# Side-chain changes in a nanobody directed at a YafQ family toxin

Target, a type II toxin-antitoxin YafQ family toxin from Actinomycetota: MVLAPEPTPRFRRDVKALRKKHVDLAPLREVIDLIVADTDQARDELVRHHGMHRLRGQWEASNECHVANAGDWLLIWTTTQTQAILQRTGGHDDLFGH

Starting binder, a 120-residue nanobody (VHH): QVQLQESGGGLVQPGGSLRLSCAASGSISSINVMGWYRQTPGNQRELVATISSGGDTTYADSLKGRFTISRENAENTVYLQMNSLKPEDTAIYYCKYAEYEDNVPIAAYWGQGTQVTVSS

Here is the predicted structure of the unmutated complex.
């Protein structure tokens, strides 16, 4: 079942920060497309090639994956039966530091 | 910010028709997707139809052929023509506007919903 993407206000700010750094957003879109597709095939791709896993602590209900094959770029999201809630994206320090 | 104004809901008999409208105003992006979702009590919202600013459409499989989404770009208004209405189409219908940055969804806005009741 195709999920509806639901970006949070913080995700919007994270994407705008990437744009200010002139980051190419195509890899992020590709990962979001996999999440939204919500198929076994897409989940397998997320696990195998993007390191998808559940987070703990304050993010217990959320998933994390790497956006590209290399580099320090993460995506954090959670899902309902009908929505993909896009929570945060960026480097480890931006998401977990400070 | 984007504001959505929905209209066109109401009570109709089985076999009847309704036309829903949703006008988007405010800071409208040139690349956006508008659409309709519906919700019955005790269930999550489900997709009805979407249309992109470029005119690409999608429909829920079960509604294909009875419902038609269309768009007036000059007014940023989307329409849902609902024909051959059945009691199971009774729901609150919500308009959604989605904003994109380089094909990444960065915002979603929802209308207040409009009730459609199909009753014999």
């Amino acid at each position: 079942m195709v999920l509806a993407p639901e970006p949070t206000p913080r995700f919007r700010r994270d994407v705008k920060a990437l744009r200010k750094k002139h980051v190419d957003l195509a890899p992020l879109r590709e990962v979001i497309d996999l999440i939204v597709a919500d198929t076994d095939q897409a989940r397998d791709e997320l696990v195998r090639h993007h390191g998808m896993h559940r987070l703990r602590g304050q993010w217990e209900a959320s998933n994390e994956c790497h956006v590209a094959n290399a580099g320090d770029w993460l995506l954090i999201w959670t899902t309902t039966q009908t929505q993909a809630i896009l929570q945060r994206t960026g480097g480890h320090d931006d998401l977990f530091g400070h | 910010q984007v504001q959505l104004q929905e209209s066109g809901g109401g009570l109709v008999q089985p076999g009847g028709s309704l036309r829903l409208s949703c006008a988007a105003s405010g800071s409208i992006s040139s690349i956006n997707v508008m659409g309709w979702y519906r919700q019955t009590p005790g269930n999550q919202r489900e997709l009805v139809a979407t249309i992109s600013s470029g005119g690409d459409t999608t429909y829920a499989d079960s509604l294909k052929g009875r419902f038609t989404i269309s768009r007036e770009n000059a007014e940023n208004t989307v329409y849902l023509q609902m024909n051959s209405l059945k009691p199971e189409d009774t729901a609150i219908y919500y308009c959604k506007y989605a904003e994109y940055e380089d094909n990444v969804p960065i915002a979603a806005y929802w209308g207040q919903g409009t009730q459609v009741t199909v009753s014999s």

The site spanned helices and strands of the toxin, where hydrophobic Phe11, Val15, Leu25, Leu28 and Ile32 lay among basic Arg12, Lys16, Arg19 and Arg29. The binder's CDR3 loop, which includes positions 99–108, covered this surface, while framework Gln44 and Trp110 hydrogen-bonded to target Gln81 and Glu6, respectively. Numbering is sequential along each chain and follows no antibody scheme. All structures and outcomes were computed, and none was tested experimentally.

## Round 1: Y100L+D102G

Binder Tyr100 had no steady target contact, whereas Asp102 lay against target Leu25 and formed a salt bridge with Arg19. Relative to the starting design, Y100L+D102G was predicted to benefit binding and became the running best.

Leu100 also lacked steady contact, Gly102 only grazed its former partners, and binder Asn103 now hydrogen-bonded to target Arg29. Glycine's flexibility may have outweighed the lost salt bridge, but neither change was tried alone.

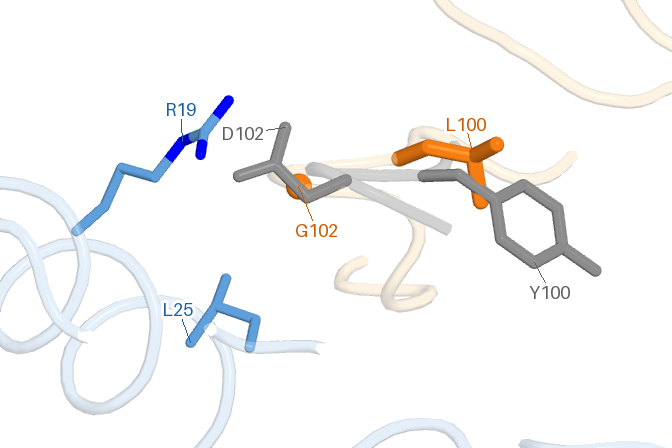
Y100L+D102G, with old side chains in gray, new ones in orange, and target Arg19 and Leu25 in blue. Here and below, any dashes link polar atoms that lie close in one sampled model; the discussion ignores those that don't recur across predictions.

## Round 2: I106Y+A107R

Binder Ile106 rested on target Arg12 and Val15, and Ala107 brushed target Pro7 and Arg12. For I106Y+A107R, predicted affinity declined sharply. No reliable binding mode emerged. Tyrosine may have been too bulky, and arginine may have repelled target Arg12.

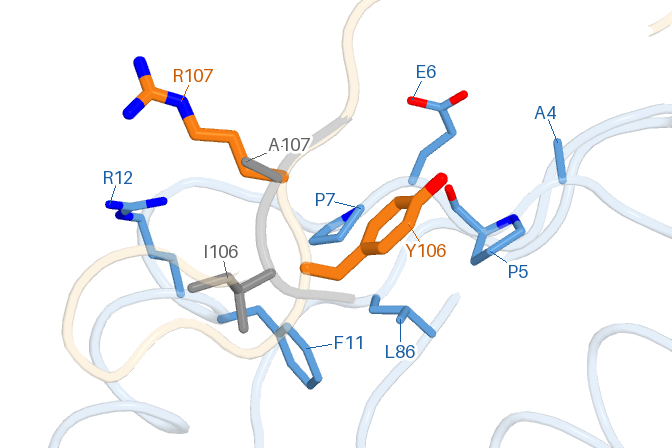
I106Y+A107R with target Pro7, Phe11 and Arg12.

## Round 3: G102N+P105D

Binder Gly102 grazed target Arg19 and Leu25, while Pro105 sat against target Pro5. Judged against the running best, the modelled hold of G102N+P105D was far looser. Its placement was uncertain; aspartate plausibly introduced a costly charge at a nonpolar contact.

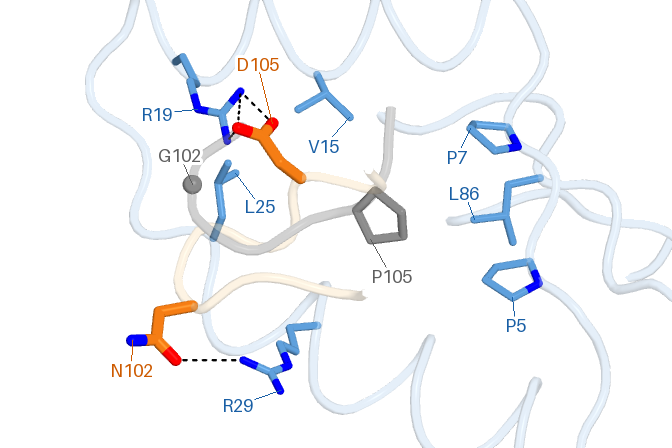
G102N+P105D with target Pro5, Arg19 and Leu25.

## Round 4: I31S+N103E

Binder Ile31, in CDR1, had no steady contact, and Asn103 hydrogen-bonded to target Arg29. According to the prediction, I31S+N103E made the binder better at holding the target, and both changes joined the running best.

Ser31 likewise lacked steady contact, and Glu103 lay against target Arg29 without the hydrogen bonds. These contacts did not explain the gain, although a negative charge may suit this basic surface and serine may have contributed indirectly.

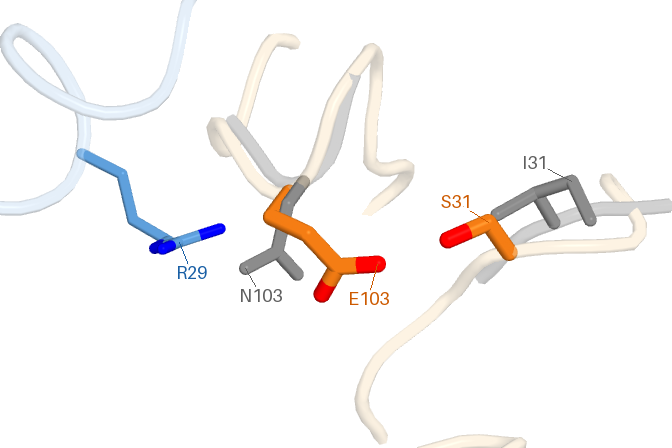
I31S+N103E with target Arg29.

## Round 5: E101D+P105I

Binder Glu101 touched target Val15 and formed salt bridges with Lys16 and Arg19; Pro105 now contacted target Pro5 and Ile32. Adding E101D+P105I was expected to make binding much weaker. The complex was poorly defined. Aspartate's shorter reach or the loss of proline's backbone constraint could have been responsible.

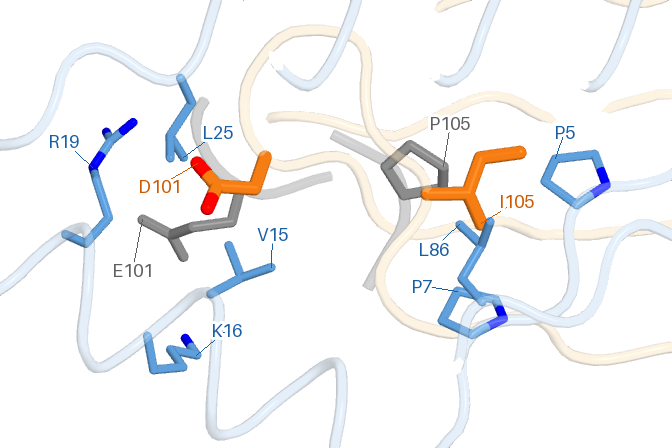
E101D+P105I with target Pro5, Lys16 and Arg19.

## Round 6: V104T+P105L

Binder Val104 nestled against target Phe11, Leu28 and Arg29, beside Pro105 on target Pro5 and Ile32. V104T+P105L was predicted to be highly detrimental to binding. No dependable pose was found. Threonine resembles valine in shape, but its hydroxyl may have suited this hydrophobic patch poorly, and leucine may have altered the loop.

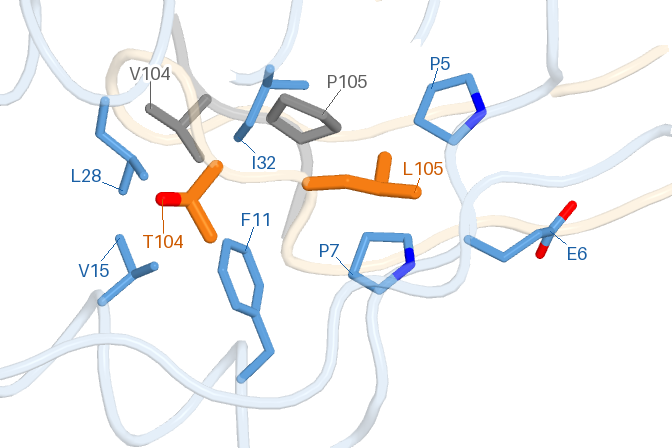
V104T+P105L with target Pro5, Phe11, Leu28 and Ile32.

## Round 7: E101D+G102Q

Binder Glu101 paired with target Lys16 and Arg19, and Gly102 skimmed target Arg19 and Leu25. For E101D+G102Q, computed affinity fell steeply. The binder could not be placed reliably. This second loss involving Asp101 suggested, without proving, that glutamate's length mattered.

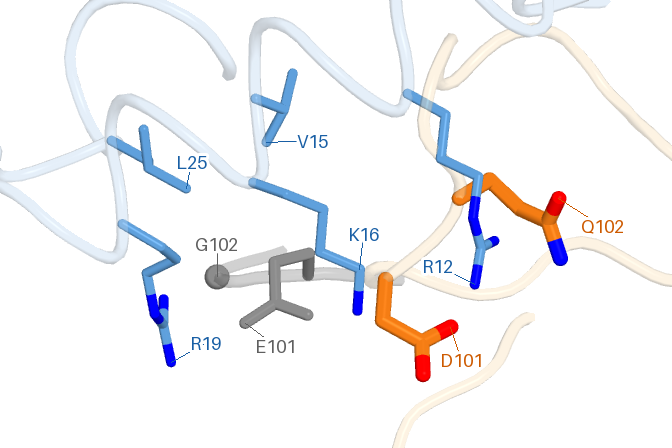
E101D+G102Q with target Lys16, Arg19 and Leu25.

## Round 8: I106L+A107D

Binder Ile106 contacted target Arg12 and Val15, with Ala107 lightly touching target Pro7 and Arg12. The predicted hold of I106L+A107D was far looser than that of the running best. Its contacts were unresolved. Leucine's different branching, or aspartate crowding target Pro7, may have spoiled the fit.

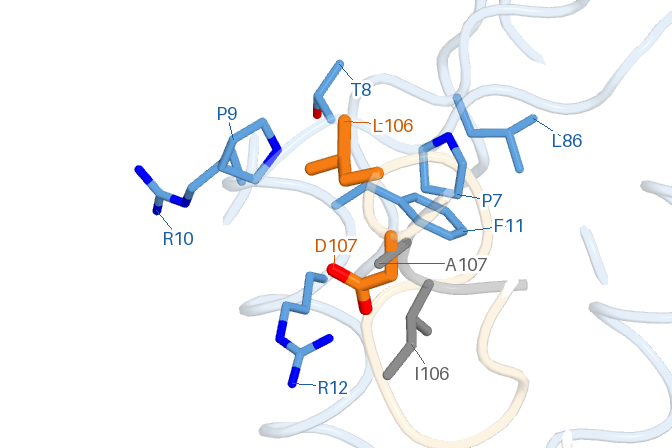
I106L+A107D with target Pro7, Phe11 and Arg12.

## Round 9: E101W+E103D

Binder Glu101 bridged target Lys16 and Arg19, while Glu103 leaned on target Arg29. In the prediction, E101W+E103D made the binder much worse at holding the target. No clear arrangement resulted. Tryptophan cannot form salt bridges, a likely cost, though the shorter acid at 103 could also have mattered.

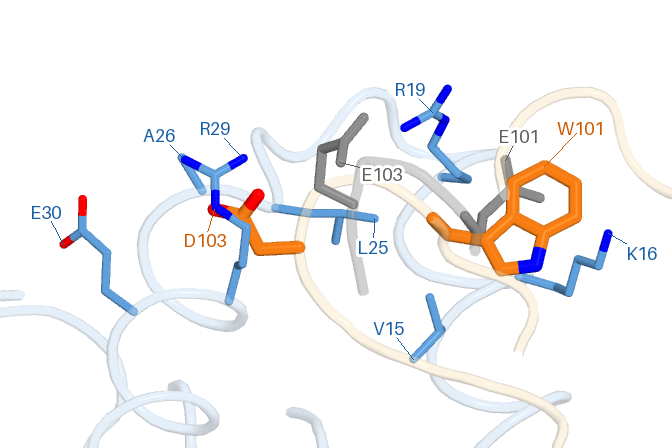
E101W+E103D with target Lys16, Arg19 and Arg29.

## Round 10: P105V+A107G

Binder Pro105 lay against target Pro5 and Ile32, and Ala107 grazed target Pro7 and Arg12. Adding P105V+A107G was expected to weaken binding.

Val105 contacted target Pro5 and Pro7 but not Ile32, Gly107 brushed only Pro7, and binder Val104 gained target Val15. Compact, nonpolar valine may have partly replaced proline, which would explain a milder loss than the earlier ones.

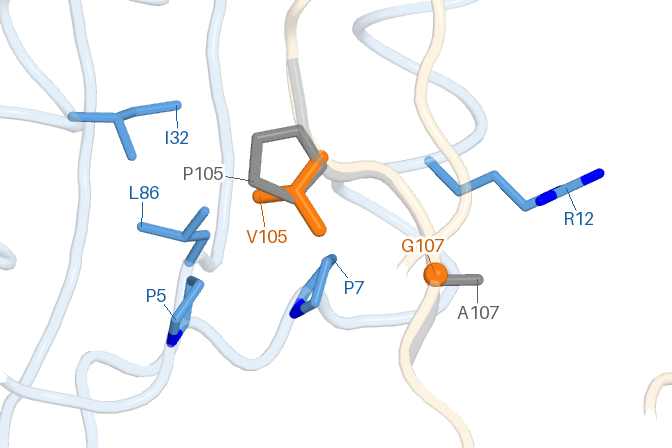
P105V+A107G with target Pro5, Pro7, Arg12 and Ile32.

## Round 11: G102F+A108F

Both binder residues made only glancing contact, Gly102 with target Arg19 and Leu25, and Ala108 with target Pro5, Glu6 and Pro7. G102F+A108F was predicted to be strongly detrimental.

The pose shifted. Phe102 met target Val15 and Arg19, Phe108 met target Val2, Leu3, Pro5 and Val36, and salt bridges formed from binder Glu101 and Glu103 to target Arg12 and Arg29, respectively. However, framework Tyr37 lost target Ala4, and Gln44 lost target Gln81. The rings may have levered the framework away.

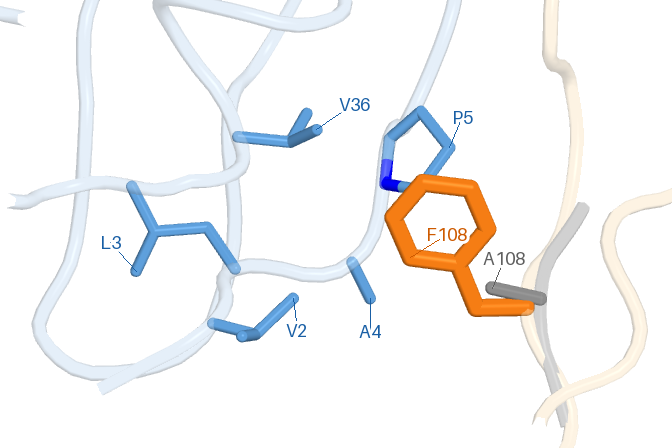
A108F with target Val2, Leu3, Pro5 and Val36.

## Round 12: P105L+A107W

Binder Pro105 sat on target Pro5 and Ile32, and Ala107 just reached target Pro7 and Arg12. For P105L+A107W, modelled affinity dropped greatly. The binding mode was indeterminate, perhaps because the larger side chains lacked room against the target strand.

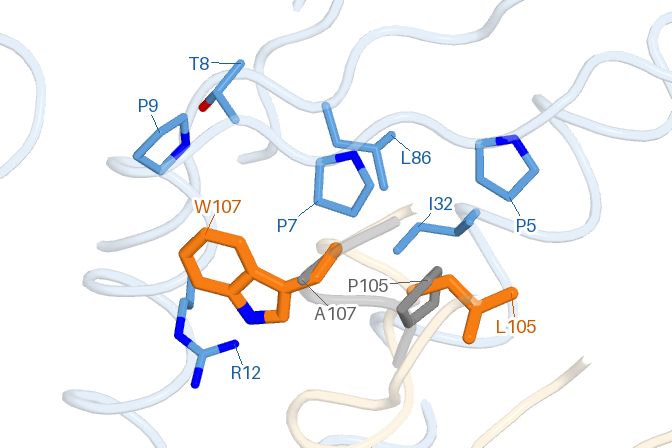
P105L+A107W with target Pro5, Pro7, Arg12 and Ile32.

## Round 13: E99D+A107I

Binder Glu99 formed a salt bridge with target Arg12, which Ala107 brushed along with target Pro7. Against the running best, the computed hold of E99D+A107I was much looser. No trustworthy pose emerged. The shorter acid may have missed the arginine, or isoleucine may have crowded it.

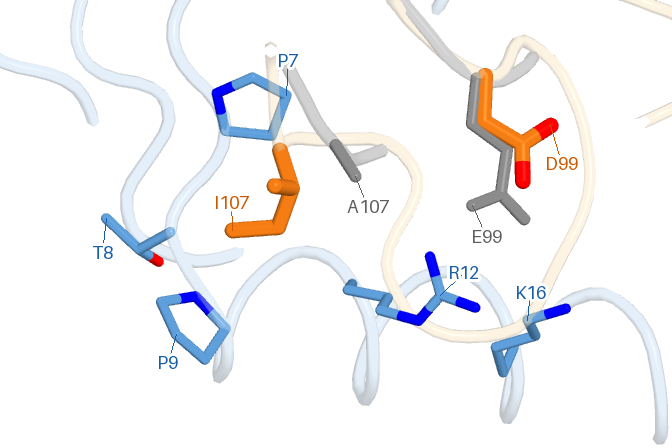
E99D+A107I with target Pro7 and Arg12.

## Round 14: G102S+I106M

Binder Gly102 skimmed target Arg19 and Leu25, and Ile106 rested on target Arg12 and Val15. According to the prediction, G102S+I106M left the binder far worse at holding the target. New contacts could not be assigned. Serine may have restricted the loop, or flexible methionine may have fitted less snugly than isoleucine.

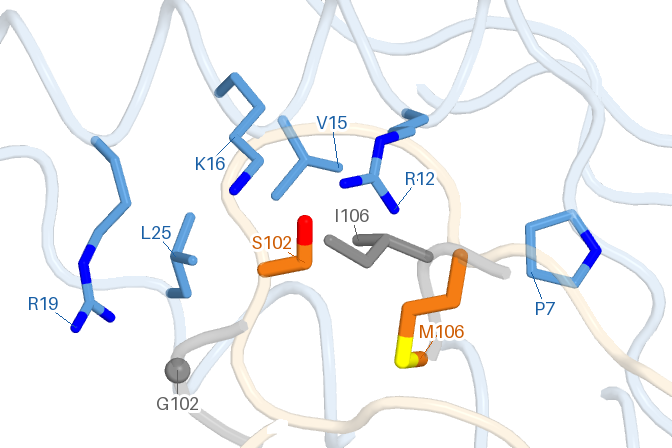
G102S+I106M with target Arg12, Val15, Arg19 and Leu25.

## Round 15: E103T+P105A

Binder Glu103 contacted target Arg29, and Pro105 contacted target Pro5 and Ile32. Adding E103T+P105A was expected to weaken binding greatly. Placement was unreliable. Neither change added length, so lost charge, nonpolar contact or loop rigidity seemed likelier than crowding.

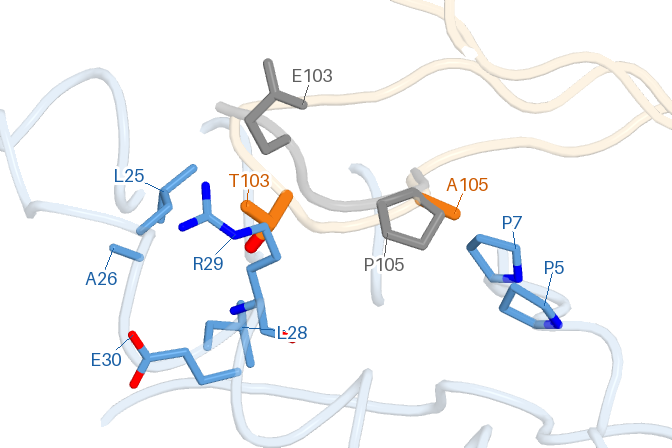
E103T+P105A with target Pro5 and Arg29.

## Round 16: E99L+P105D

Binder Glu99 paired with target Arg12, while Pro105 covered target Pro5 and Ile32. E99L+P105D was predicted to be severely detrimental. No convincing complex formed in the model. Both changes appeared mismatched, removing a charge beside arginine and adding one beside nonpolar residues.

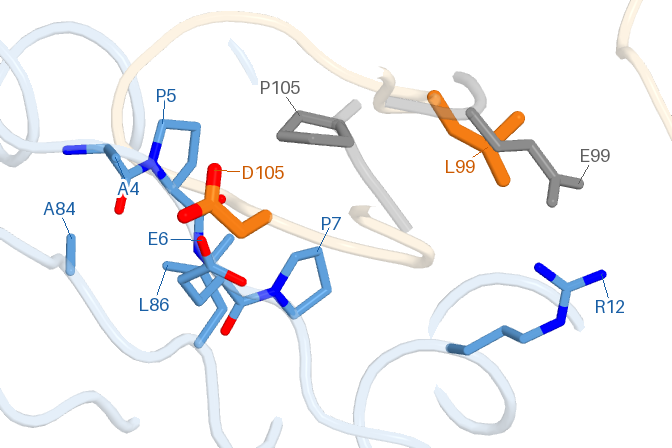
E99L+P105D with target Pro5, Pro7 and Arg12.

## Round 17: E99I+P105S

These changes again replaced the binder's salt bridge to target Arg12 and its proline on target Pro5 and Ile32. For E99I+P105S, predicted affinity declined steeply. The binder adopted a different pose, with Ile99 against target Pro5 and Pro7 and Ser105 grazing target Arg29. One or both original residues probably helped set its orientation.

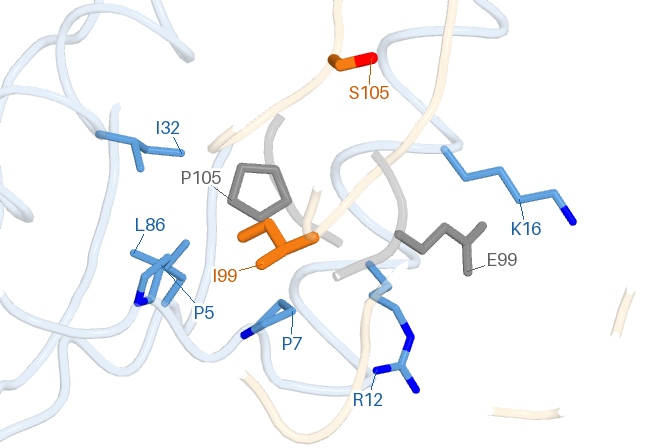
E99I+P105S with target Pro5, Pro7, Arg12 and Ile32.

## Round 18: E103M+I106R

Binder Glu103 lay along target Arg29, and Ile106 along target Arg12 and Val15. The modelled hold of E103M+I106R was far looser than that of the running best. Its position remained uncertain. Losing an acid and gaining a base probably suited this positively charged site poorly.

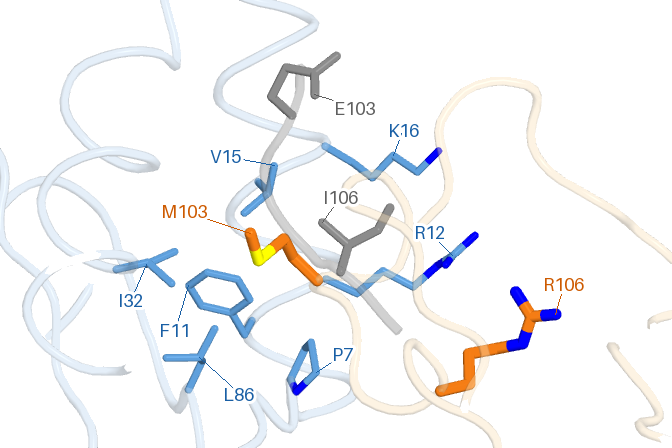
E103M+I106R with target Arg12, Val15 and Lys16.

## Round 19: I28T+I106L

Binder Ile28, in CDR1, had no steady contact, whereas Ile106 touched target Arg12 and Val15. In the prediction, I28T+I106L made the binder much worse at holding the target. No reliable pose was obtained. Together with round 8, this pointed to isoleucine's shape at 106, although an indirect effect of Thr28 remained possible.

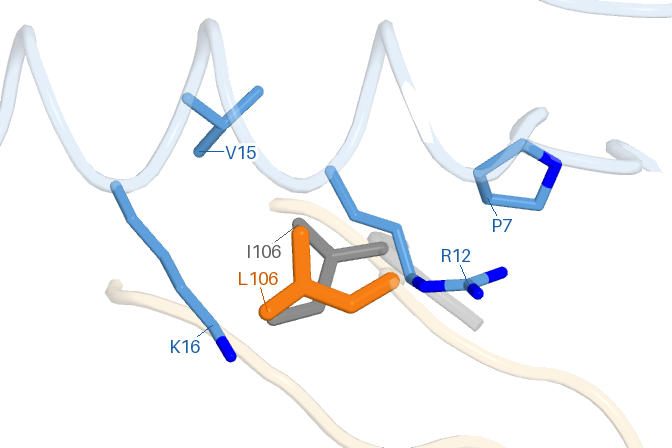
I106L with target Arg12 and Val15.

## The final design

The best design overall carried I31S+Y100L+D102G+N103E: QVQLQESGGGLVQPGGSLRLSCAASGSISSSNVMGWYRQTPGNQRELVATISSGGDTTYADSLKGRFTISRENAENTVYLQMNSLKPEDTAIYYCKYAELEGEVPIAAYWGQGTQVTVSS

It was predicted to bind far better than the starting nanobody, with a confidently modelled interface.

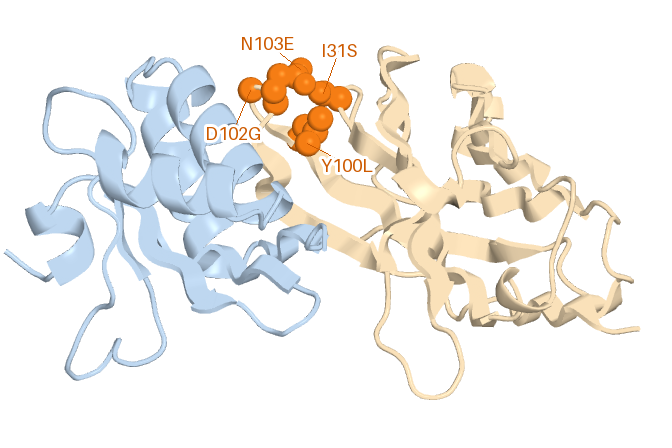
The final complex, with the target in pale blue, the binder in pale orange and the I31S+Y100L+D102G+N103E side chains as orange spheres.

## What the target wants from a binder

The predictions favored a compact hydrophobic CDR3 core: Val104 on target Phe11 and Leu28, Pro105 on target Pro5 and Ile32, and Ile106 on target Arg12 and Val15. Around it they favored glutamates, with Glu99 facing target Arg12, Glu101 facing Lys16 and Arg19, and Glu103 facing Arg29. Binder positions 102, 107 and 108 were best left small. Binder Tyr37, Gln44, Leu47, Lys96 and Trp110 completed the interface along the target's N-terminal segment and its Gln81 loop.

The predictions disfavored variants that shortened or removed the glutamates, put polar or charged groups in the core, replaced Pro105 or Ile106 even with other nonpolar residues, or added bulk at the small positions. Because every change was made as part of a pair, these single-position preferences remain inferences.